Designing an antibody Fv against an Arm DNA-binding domain

The binder covers a patchwork of helix, strand and loop on the Arm DNA-binding domain-containing protein from Phocaeicola sartorii, where charged side chains lie beside hydrophobic ones. All structures and binding outcomes here are computed, and none is measured.

Target: MATVNFYLDTRRAKANNKYPIKLRIQHESKLLLSTGFDSTIEAWDGSCYNKKEPNYKYKNAALRNIFVAVEN

Starting Fv: VH: QVQLQQSGAELVRPGTSVKVSCKASGYTFTDYAMQWIKQRPGQGLEWIGVIYLSNGDTDYNANFKGKATLTADKSSSIVYMQLSSLTSDDSAVYFCARRSVETGNALAYWGQGTTLTVSS VL: DVVMTQTPLSLPVSLGDQASISCSSSQSLDGFEGPGKLHWYLQKPGQSPKLLIYKVSDRASGVPDRFSGSGSGTYFTLKISRVEAEDLGVYFCSQSRNGRYTFGGGTKLEIK

Modelled complex:
Amino acid sequence: MATVNFYLDTRRAKANNKYPIKLRIQHESKLLLSTGFDSTIEAWDGSCYNKKEPNYKYKNAALRNIFVAVEN
Amino acid sequence: QVQLQQSGAELVRPGTSVKVSCKASGYTFTDYAMQWIKQRPGQGLEWIGVIYLSNGDTDYNANFKGKATLTADKSSSIVYMQLSSLTSDDSAVYFCARRSVETGNALAYWGQGTTLTVSS
Amino acid sequence: DVVMTQTPLSLPVSLGDQASISCSSSQSLDGFEGPGKLHWYLQKPGQSPKLLIYKVSDRASGVPDRFSGSGSGTYFTLKISRVEAEDLGVYFCSQSRNGRYTFGGGTKLEIK
Repeated sequence: MATVNFYLDTRRAKANNKYPIKLRIQHESKLLLSTGFDSTIEAWDGSCYNKKEPNYKYKNAALRNIFVAVEN
Repeated sequence: QVQLQQSGAELVRPGTSVKVSCKASGYTFTDYAMQWIKQRPGQGLEWIGVIYLSNGDTDYNANFKGKATLTADKSSSIVYMQLSSLTSDDSAVYFCARRSVETGNALAYWGQGTTLTVSS
Repeated sequence: DVVMTQTPLSLPVSLGDQASISCSSSQSLDGFEGPGKLHWYLQKPGQSPKLLIYKVSDRASGVPDRFSGSGSGTYFTLKISRVEAEDLGVYFCSQSRNGRYTFGGGTKLEIK
């Protein structure tokens, strides 16, 4: 069974203290995909954007669509 | 080392206000929001609210709107919580707490607590 | 608000016993945002709560492997395989959906 989660990649900051949000897919081996989204540490709660992020509901819906597409 | 050092115990009268502090060190202050938690004697934990330190935005538990006000001083890395119109129900230990990146929004770091006693 | 209910309220044990604490939520914690939002804390007498288990089953730094968490949906369990004196105190479960925290009422682990 594959496991899929988003994570904030804090190894390397982009600009304005933003870090890329990656999609991790783990089955027998690990696959990391860029999502095209980024976040500050403060605006990311470990699995999704919190209320600090502008338009967080829309952005979380977009991330959920990515998650569902990969799961299938 | 992340440290959250809270101000000392307070003994106050009903109807007054009190301001308690949480000094943060060991990390970039504006990178993490600060949560506040209430614990009455022999009772569970109740979330008060959060302050986002990049810009001072706040979000409160409905039970604490009008009771608690969260502010911060970025230059000193101190978060403040003011409690107004104090009653005996406000007697409790109050904690500041913060998440870490690894733990999601679980509260990985806690201050030592500030005991507030409201007595006539 | 998501209501968290813990059982039992008090759990008397002998040292070396297994212990099991249950936590239920009024709403499912499943979903893309869900299971990562259930956490366990231990509060020893006179101390602040300390994070024990996060995201249902992940042990916080320094937490021995005799602690394990499990569950999904609305039902979660914390197990201690062999209780030691340092494990005594009050255990709280917590949910953190939408950045708003609610906590179980606590379970006091104490000597028989």

Binder residues are marked HC (heavy chain) or LC (light chain), and unmarked residues are the target's. Numbering runs sequentially along each chain. Each design is made from the incumbent, the best so far, and compared with it.

1. Is HC Tyr52His/LC Phe32Glu a predicted gain, loss or neutral change for binding? Result: A large loss, with no reliable pose. In the incumbent, HC Tyr52 in CDR-H2 rests against Glu42 and Lys52, and LC Phe32 in CDR-L1 against Phe6, Arg64 and Phe67. A carboxylate probably suits that aromatic patch poorly, though either mutation could be responsible.

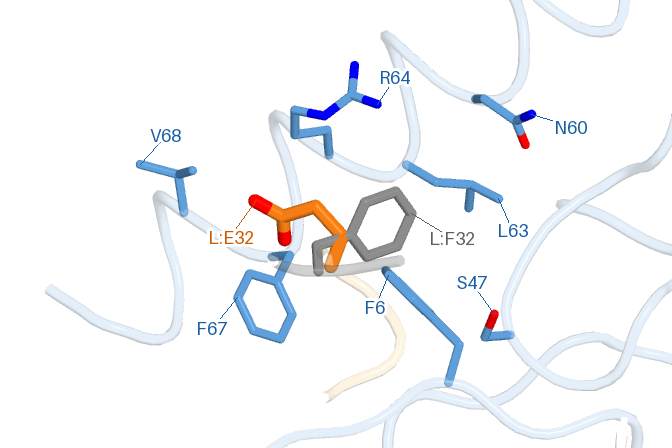
LC Phe32Glu laid onto the incumbent's pose, with the old side chain gray, the new one orange, and target residues including Phe6, Arg64 and Phe67 blue. In every panel, a dashed line is a polar contact in that particular model; the discussion ignores those that don't recur across predictions.

2. How does HC Thr58Ala/LC Asn98Asp bind compared with the incumbent? Result: It is predicted to bind more tightly and becomes the incumbent. Neither position, in CDR-H2 and CDR-L3 respectively, touches the target steadily before or after, so the contacts leave the gain unexplained.

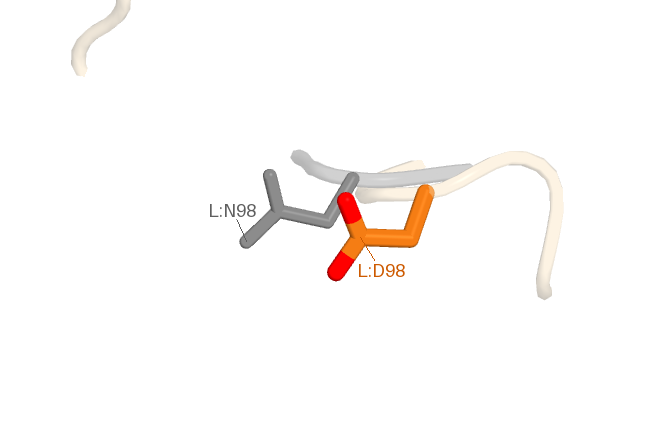
LC Asn98Asp, with no target residue near enough to draw.

3. Can HC Arg99Tyr/LC Phe32Trp out-bind the incumbent? Result: No, it is predicted to fall far short, and its placement is uncertain. HC Arg99 in CDR-H3 hydrogen-bonds to the backbone of Ile41 and Trp44, which tyrosine may be unable to mimic. Tryptophan may also be too bulky for the site among Phe6, Cys48, Arg64 and Phe67.

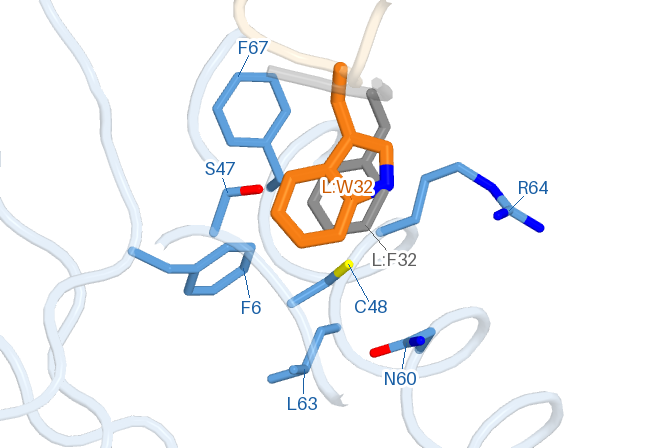
LC Phe32Trp near Phe6, Cys48, Arg64 and Phe67.

4. Is HC Ser54Asn/LC Phe32Tyr a stronger binder? Result: No, it is predicted to be weaker. The hydrogen bonds from HC Ser54 in CDR-H2 to Glu42 disappear, as does the salt bridge from HC Asp59 to Lys51. LC Tyr32 packs against Arg64 alone, suggesting that the hydrophobic patch accommodates its hydroxyl poorly.

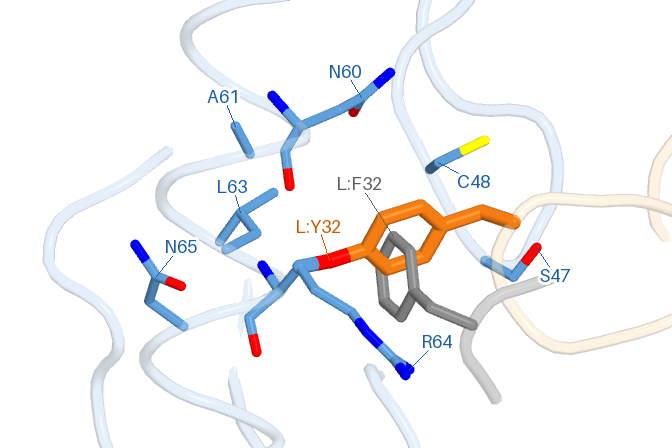
LC Phe32Tyr near Asn60, Leu63 and Arg64.

5. Does HC Asp31Glu/HC Asn55Asp disrupt association with the target? Result: No, the model has it promoting association, and both mutations carry forward. HC Asp31 in CDR-H1 only grazes the target, whereas the longer glutamate packs against Asn17, Tyr19 and Ile41 and hydrogen-bonds to Tyr19. In CDR-H2, HC Asp55 turns a hydrogen bond with Lys52 into a salt bridge. Added reach and complementary charge may both help.

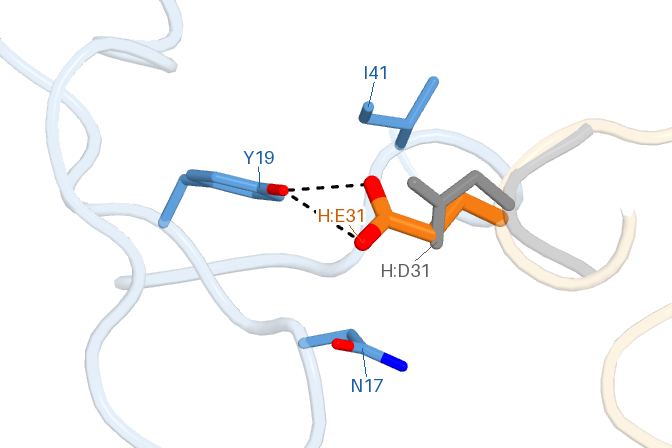
HC Asp31Glu beside Asn17, Tyr19 and Ile41.

6. Is HC Ser54Gln/HC Asp55Asn a predicted gain, loss or neutral change? Result: A loss. HC Gln54 merely brushes Asn17 and Glu42, giving up the serine's hydrogen bonds, and neutral HC Asn55 cannot keep the salt bridge to Lys52. The loop loses two polar attachments at once, which probably explains the decline.

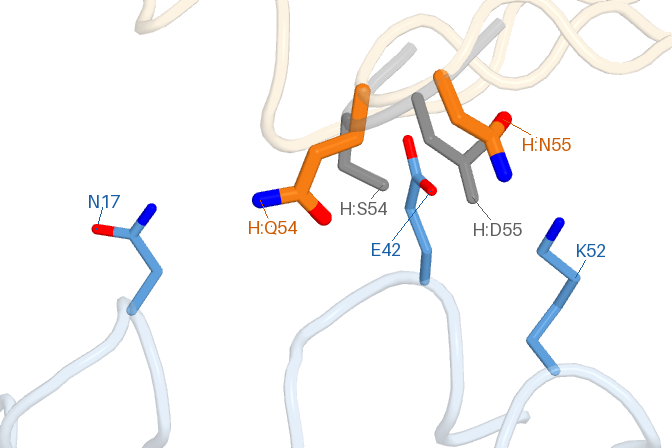
HC Ser54Gln/HC Asp55Asn near Asn17, Glu42 and Lys52.

7. How does HC Ser54Arg/HC Val101Ala bind compared with the incumbent? Result: More weakly, by prediction. Despite its opposite charge, HC Arg54 makes only glancing contact with Glu42. In CDR-H3, shrinking HC Val101 removes packing against Thr10 and Ile41. A new salt bridge from HC Asp57 to Lys51 apparently does not compensate.

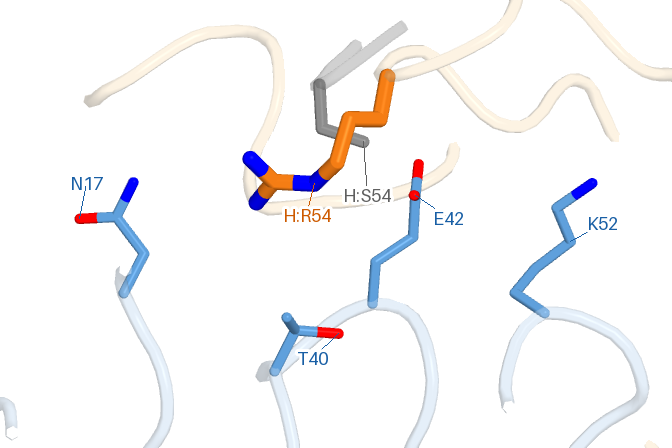
HC Ser54Arg near Asn17, Thr40, Glu42 and Lys52.

8. Can HC Ser54Gln/LC Phe32Asn out-bind the incumbent? Result: No, it falls short in the model. Glutamine again forfeits the bonds to Glu42. Small, polar LC Asn32 just reaches Arg64, abandoning the ring's contacts with Phe6, Cys48, Leu63 and Phe67. HC Asn105 also lets go of Asp45.

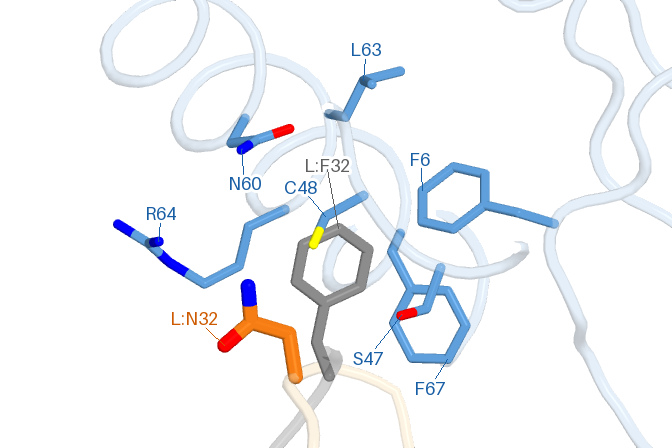
LC Phe32Asn near Phe6, Leu63, Arg64 and Phe67.

9. Is HC Tyr52Ile/LC Glu33Asp a stronger binder? Result: No, it is predicted to be far weaker. HC Ile52 still packs against Glu42 and Lys52, but HC Ala33 and HC Ser54 lose backbone hydrogen bonds to Glu42. In CDR-L1, LC Glu33 touches Cys48 and forms a salt bridge with Arg64, while its replacement lies against Phe67 instead. Aspartate may be too short to preserve that bridge.

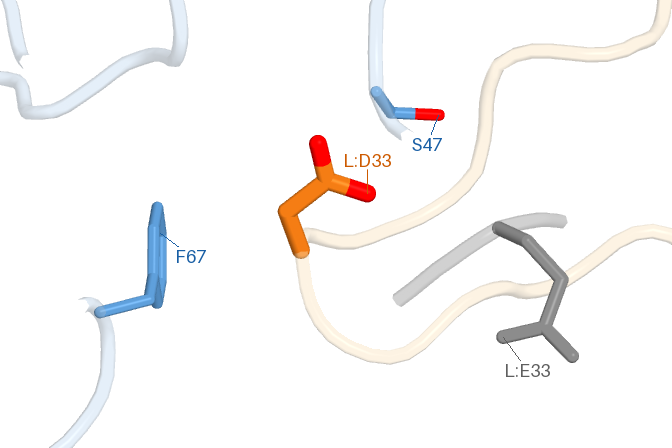
LC Glu33Asp near Ser47 and Phe67, with the old binder laid onto the new pose.

10. Does HC Leu53Phe/HC Asp55Lys disrupt association? Result: Yes, association is predicted to suffer. HC Phe53 keeps the backbone hydrogen bond to Glu42, but HC Lys55 has no lasting contact. Replacing the acidic partner of Lys52 with another positive charge is the likelier cause.

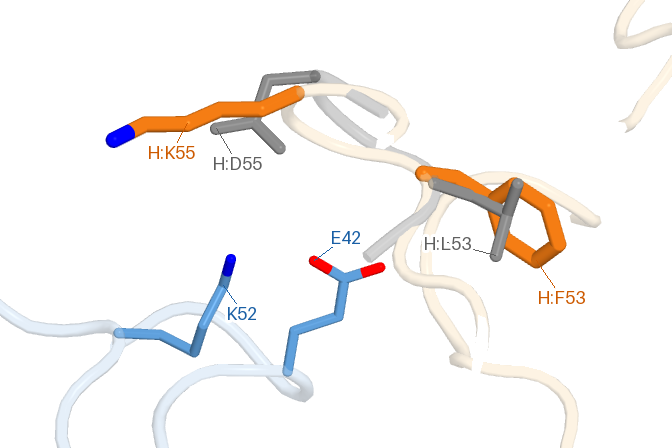
HC Leu53Phe/HC Asp55Lys near Glu42 and Lys52.

11. Is HC Arg99Ser/LC Glu33Pro a predicted gain, loss or neutral change? Result: A large loss. Serine appears too short to reach the backbone of Ile41 and Trp44. LC Pro33 packs against Phe6 and Phe67 but gives up the Arg64 salt bridge, so both chains lose a polar anchor.

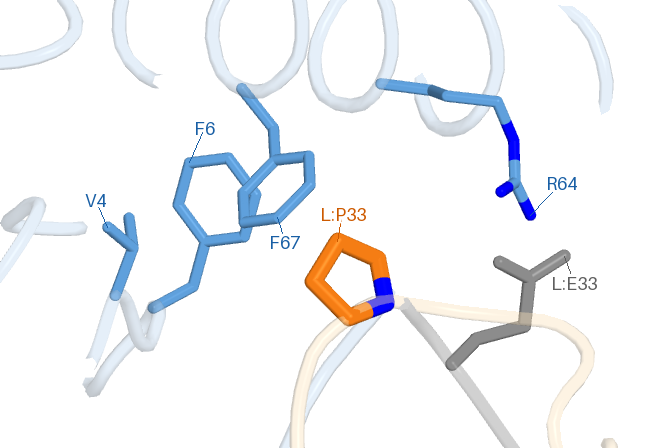
LC Glu33Pro near Phe6, Arg64 and Phe67, with the old binder laid onto the new pose.

12. How does HC Ala33Thr/LC Pro35Phe bind compared with the incumbent? Result: It is predicted to bind more tightly and takes over as incumbent. HC Thr33 in CDR-H1 trades a backbone hydrogen bond to Glu42 for packing against it. LC Phe35 reaches Asn5 on a strand, where the proline made no steady contact. LC Phe32 adds a backbone hydrogen bond to Ser47, and LC Arg100 no longer sits near the like-charged Lys51. A better-seated CDR-L1 may contribute.

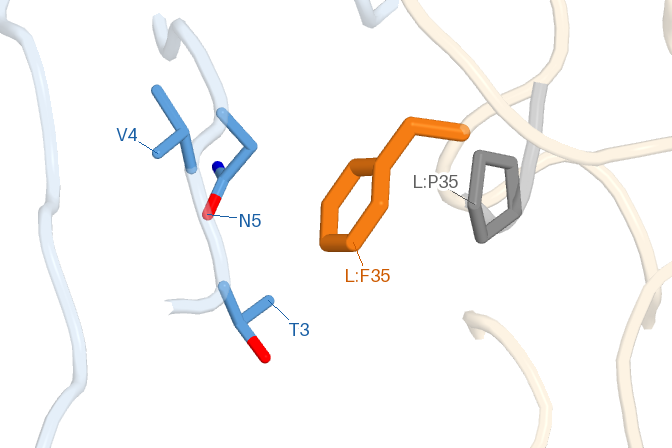
LC Pro35Phe beside Thr3, Val4 and Asn5, with the old binder laid onto the new pose.

13. Can HC Arg99Leu/LC Asp98Phe out-bind the incumbent? Result: No, it is predicted to fall far short, without a dependable pose. The incumbent's HC Arg99 now only skims Glu42, Trp44 and Asp45, and LC Asp98 sits near the like-charged Asp45, so lost contacts explain little. Two hydrophobic side chains may simply suit this acidic region badly.

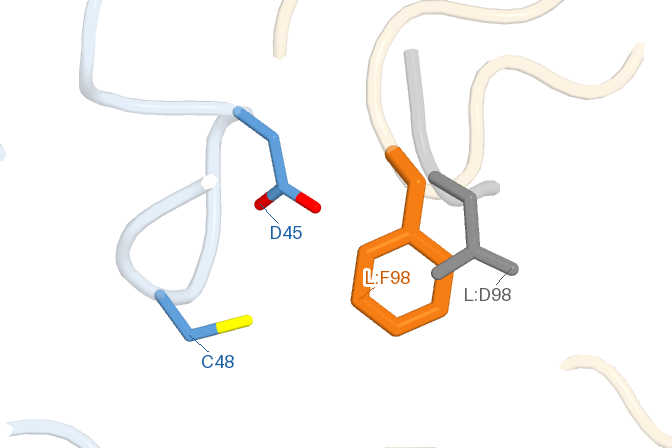
LC Asp98Phe near Asp45 and Cys48, laid onto the incumbent's pose.

14. Is HC Thr33Ser/HC Ser54Gly a stronger binder? Result: No, it is predicted to bind about as well, and the incumbent stays. HC Ser33 keeps the packing against Glu42 and adds a backbone hydrogen bond. HC Gly54 loses the side-chain bond to Glu42 but retains the backbone one, suggesting that small size may matter more here than the hydroxyl.

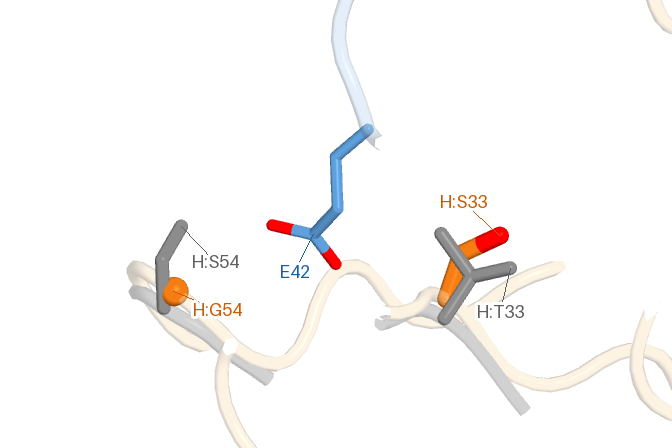
HC Thr33Ser/HC Ser54Gly beside Glu42.

15. Does HC Tyr32Asp/HC Asn105Thr disrupt association? Result: No, predicted association is essentially unaffected, and neither mutation is kept. HC Asp32 gives up the tyrosine's packing against Ile41, while HC Thr105 still packs against Asp45 and bonds to its backbone. HC Glu31 loses its hydrogen bond to Tyr19, but HC Asp57 gains a salt bridge to Lys51, so the changes may cancel.

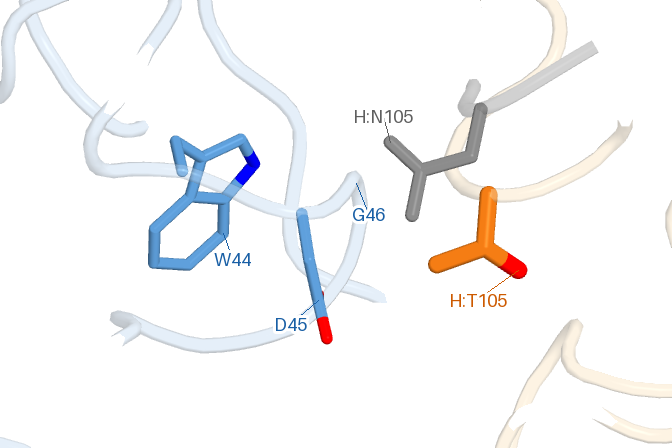
HC Asn105Thr near Trp44, Asp45 and Gly46.

16. Is HC Leu53Ile/LC Phe32Tyr a predicted gain, loss or neutral change? Result: A large loss, with no trustworthy pose. Tyrosine again brings a hydroxyl to the hydrophobic patch around Phe6, Leu63 and Phe67. Beta-branched isoleucine might also disturb the backbone bond from HC Leu53 to Glu42.

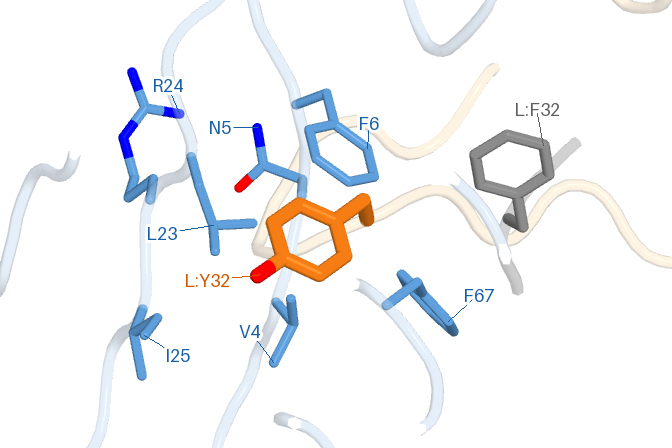
LC Phe32Tyr laid onto the incumbent's pose, with Phe6, Arg24 and Phe67 among the residues drawn.

17. How does HC Ser54His/LC Phe32Ile bind compared with the incumbent? Result: Far more weakly, by prediction. HC His54 keeps only the backbone bond to Glu42. LC Ile32 preserves much of the ring's packing but misses Asn60 and Phe67. Aromatic shape may matter, although these modest contact changes hardly account for so large a drop.

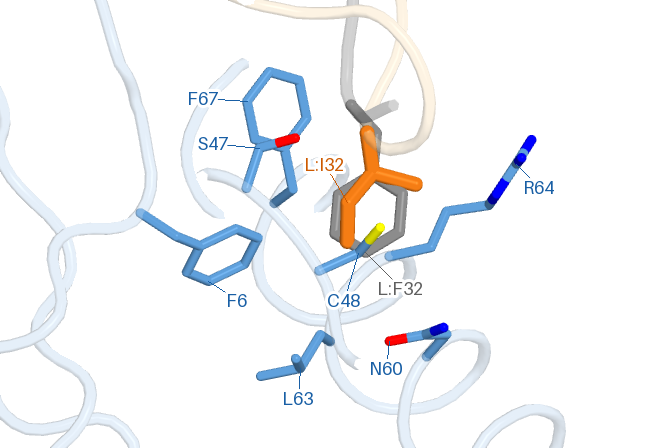
LC Phe32Ile near Phe6, Cys48, Leu63, Arg64 and Phe67.

18. Can HC Gly104Asn/LC Asp98Asn out-bind the incumbent? Result: Yes, it is predicted to, and it becomes the incumbent. HC Asn104 in CDR-H3 packs against Gly46, which the glycine hardly reached. Restoring LC Asn98 removes a negative charge near Asp45, and HC Arg99 gains a hydrogen bond to the Glu42 backbone. Closer packing and less repulsion are both plausible contributors.

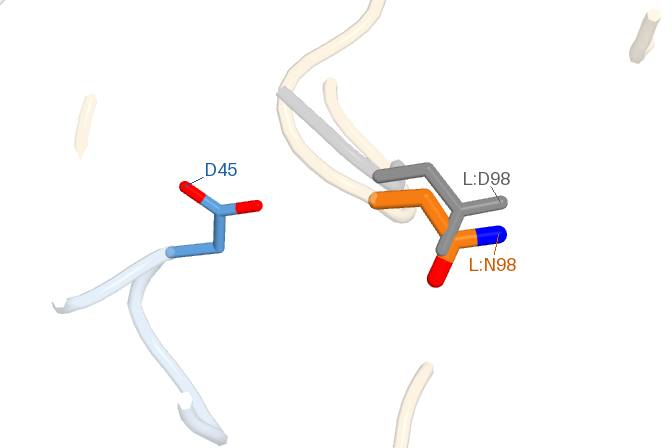
LC Asp98Asn beside Asp45.

Design 18 is the best overall, with a confidently modelled interface and predicted binding far better than the start. It carries HC Asp31Glu/Ala33Thr/Asn55Asp/Thr58Ala/Gly104Asn and LC Pro35Phe.

Final Fv: VH: QVQLQQSGAELVRPGTSVKVSCKASGYTFTEYTMQWIKQRPGQGLEWIGVIYLSDGDADYNANFKGKATLTADKSSSIVYMQLSSLTSDDSAVYFCARRSVETNNALAYWGQGTTLTVSS VL: DVVMTQTPLSLPVSLGDQASISCSSSQSLDGFEGFGKLHWYLQKPGQSPKLLIYKVSDRASGVPDRFSGSGSGTYFTLKISRVEAEDLGVYFCSQSRNGRYTFGGGTKLEIK

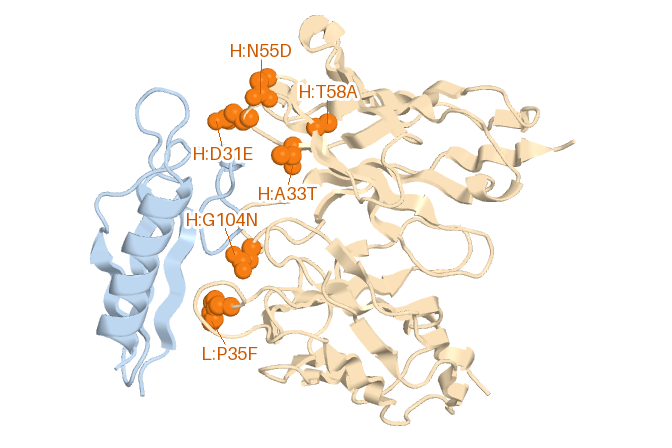
The final complex, with the target pale blue, the binder pale orange and side chains that differ from the start as orange spheres.

Because mutations come in pairs, lessons about single positions are inferences. On the hydrophobic patch of Phe6, Leu63 and Phe67, the predictions favor phenylalanine at LC 32, with LC Glu33 alongside to pair with Arg64. Around Glu42 they favor HC Tyr52, intact CDR-H2 backbone hydrogen bonds, and serine or glycine at HC 54. Lys51 and Lys52 are met by aspartates at HC 55, 57 and 59, while the acidic stretch from Glu42 to Asp45 suits HC Arg99. HC Val101 supplies hydrophobic packing against Ile41, and HC Glu31, HC Asn104 and LC Phe35 extend contact to Tyr19, Gly46 and Asn5.

The predictions argue against replacing LC Phe32, LC Glu33, HC Tyr52 or HC Arg99, enlarging HC 54, or placing positive charge opposite Lys52. Once LC 98 lies close to Asp45, they lean toward a neutral, polar side chain there.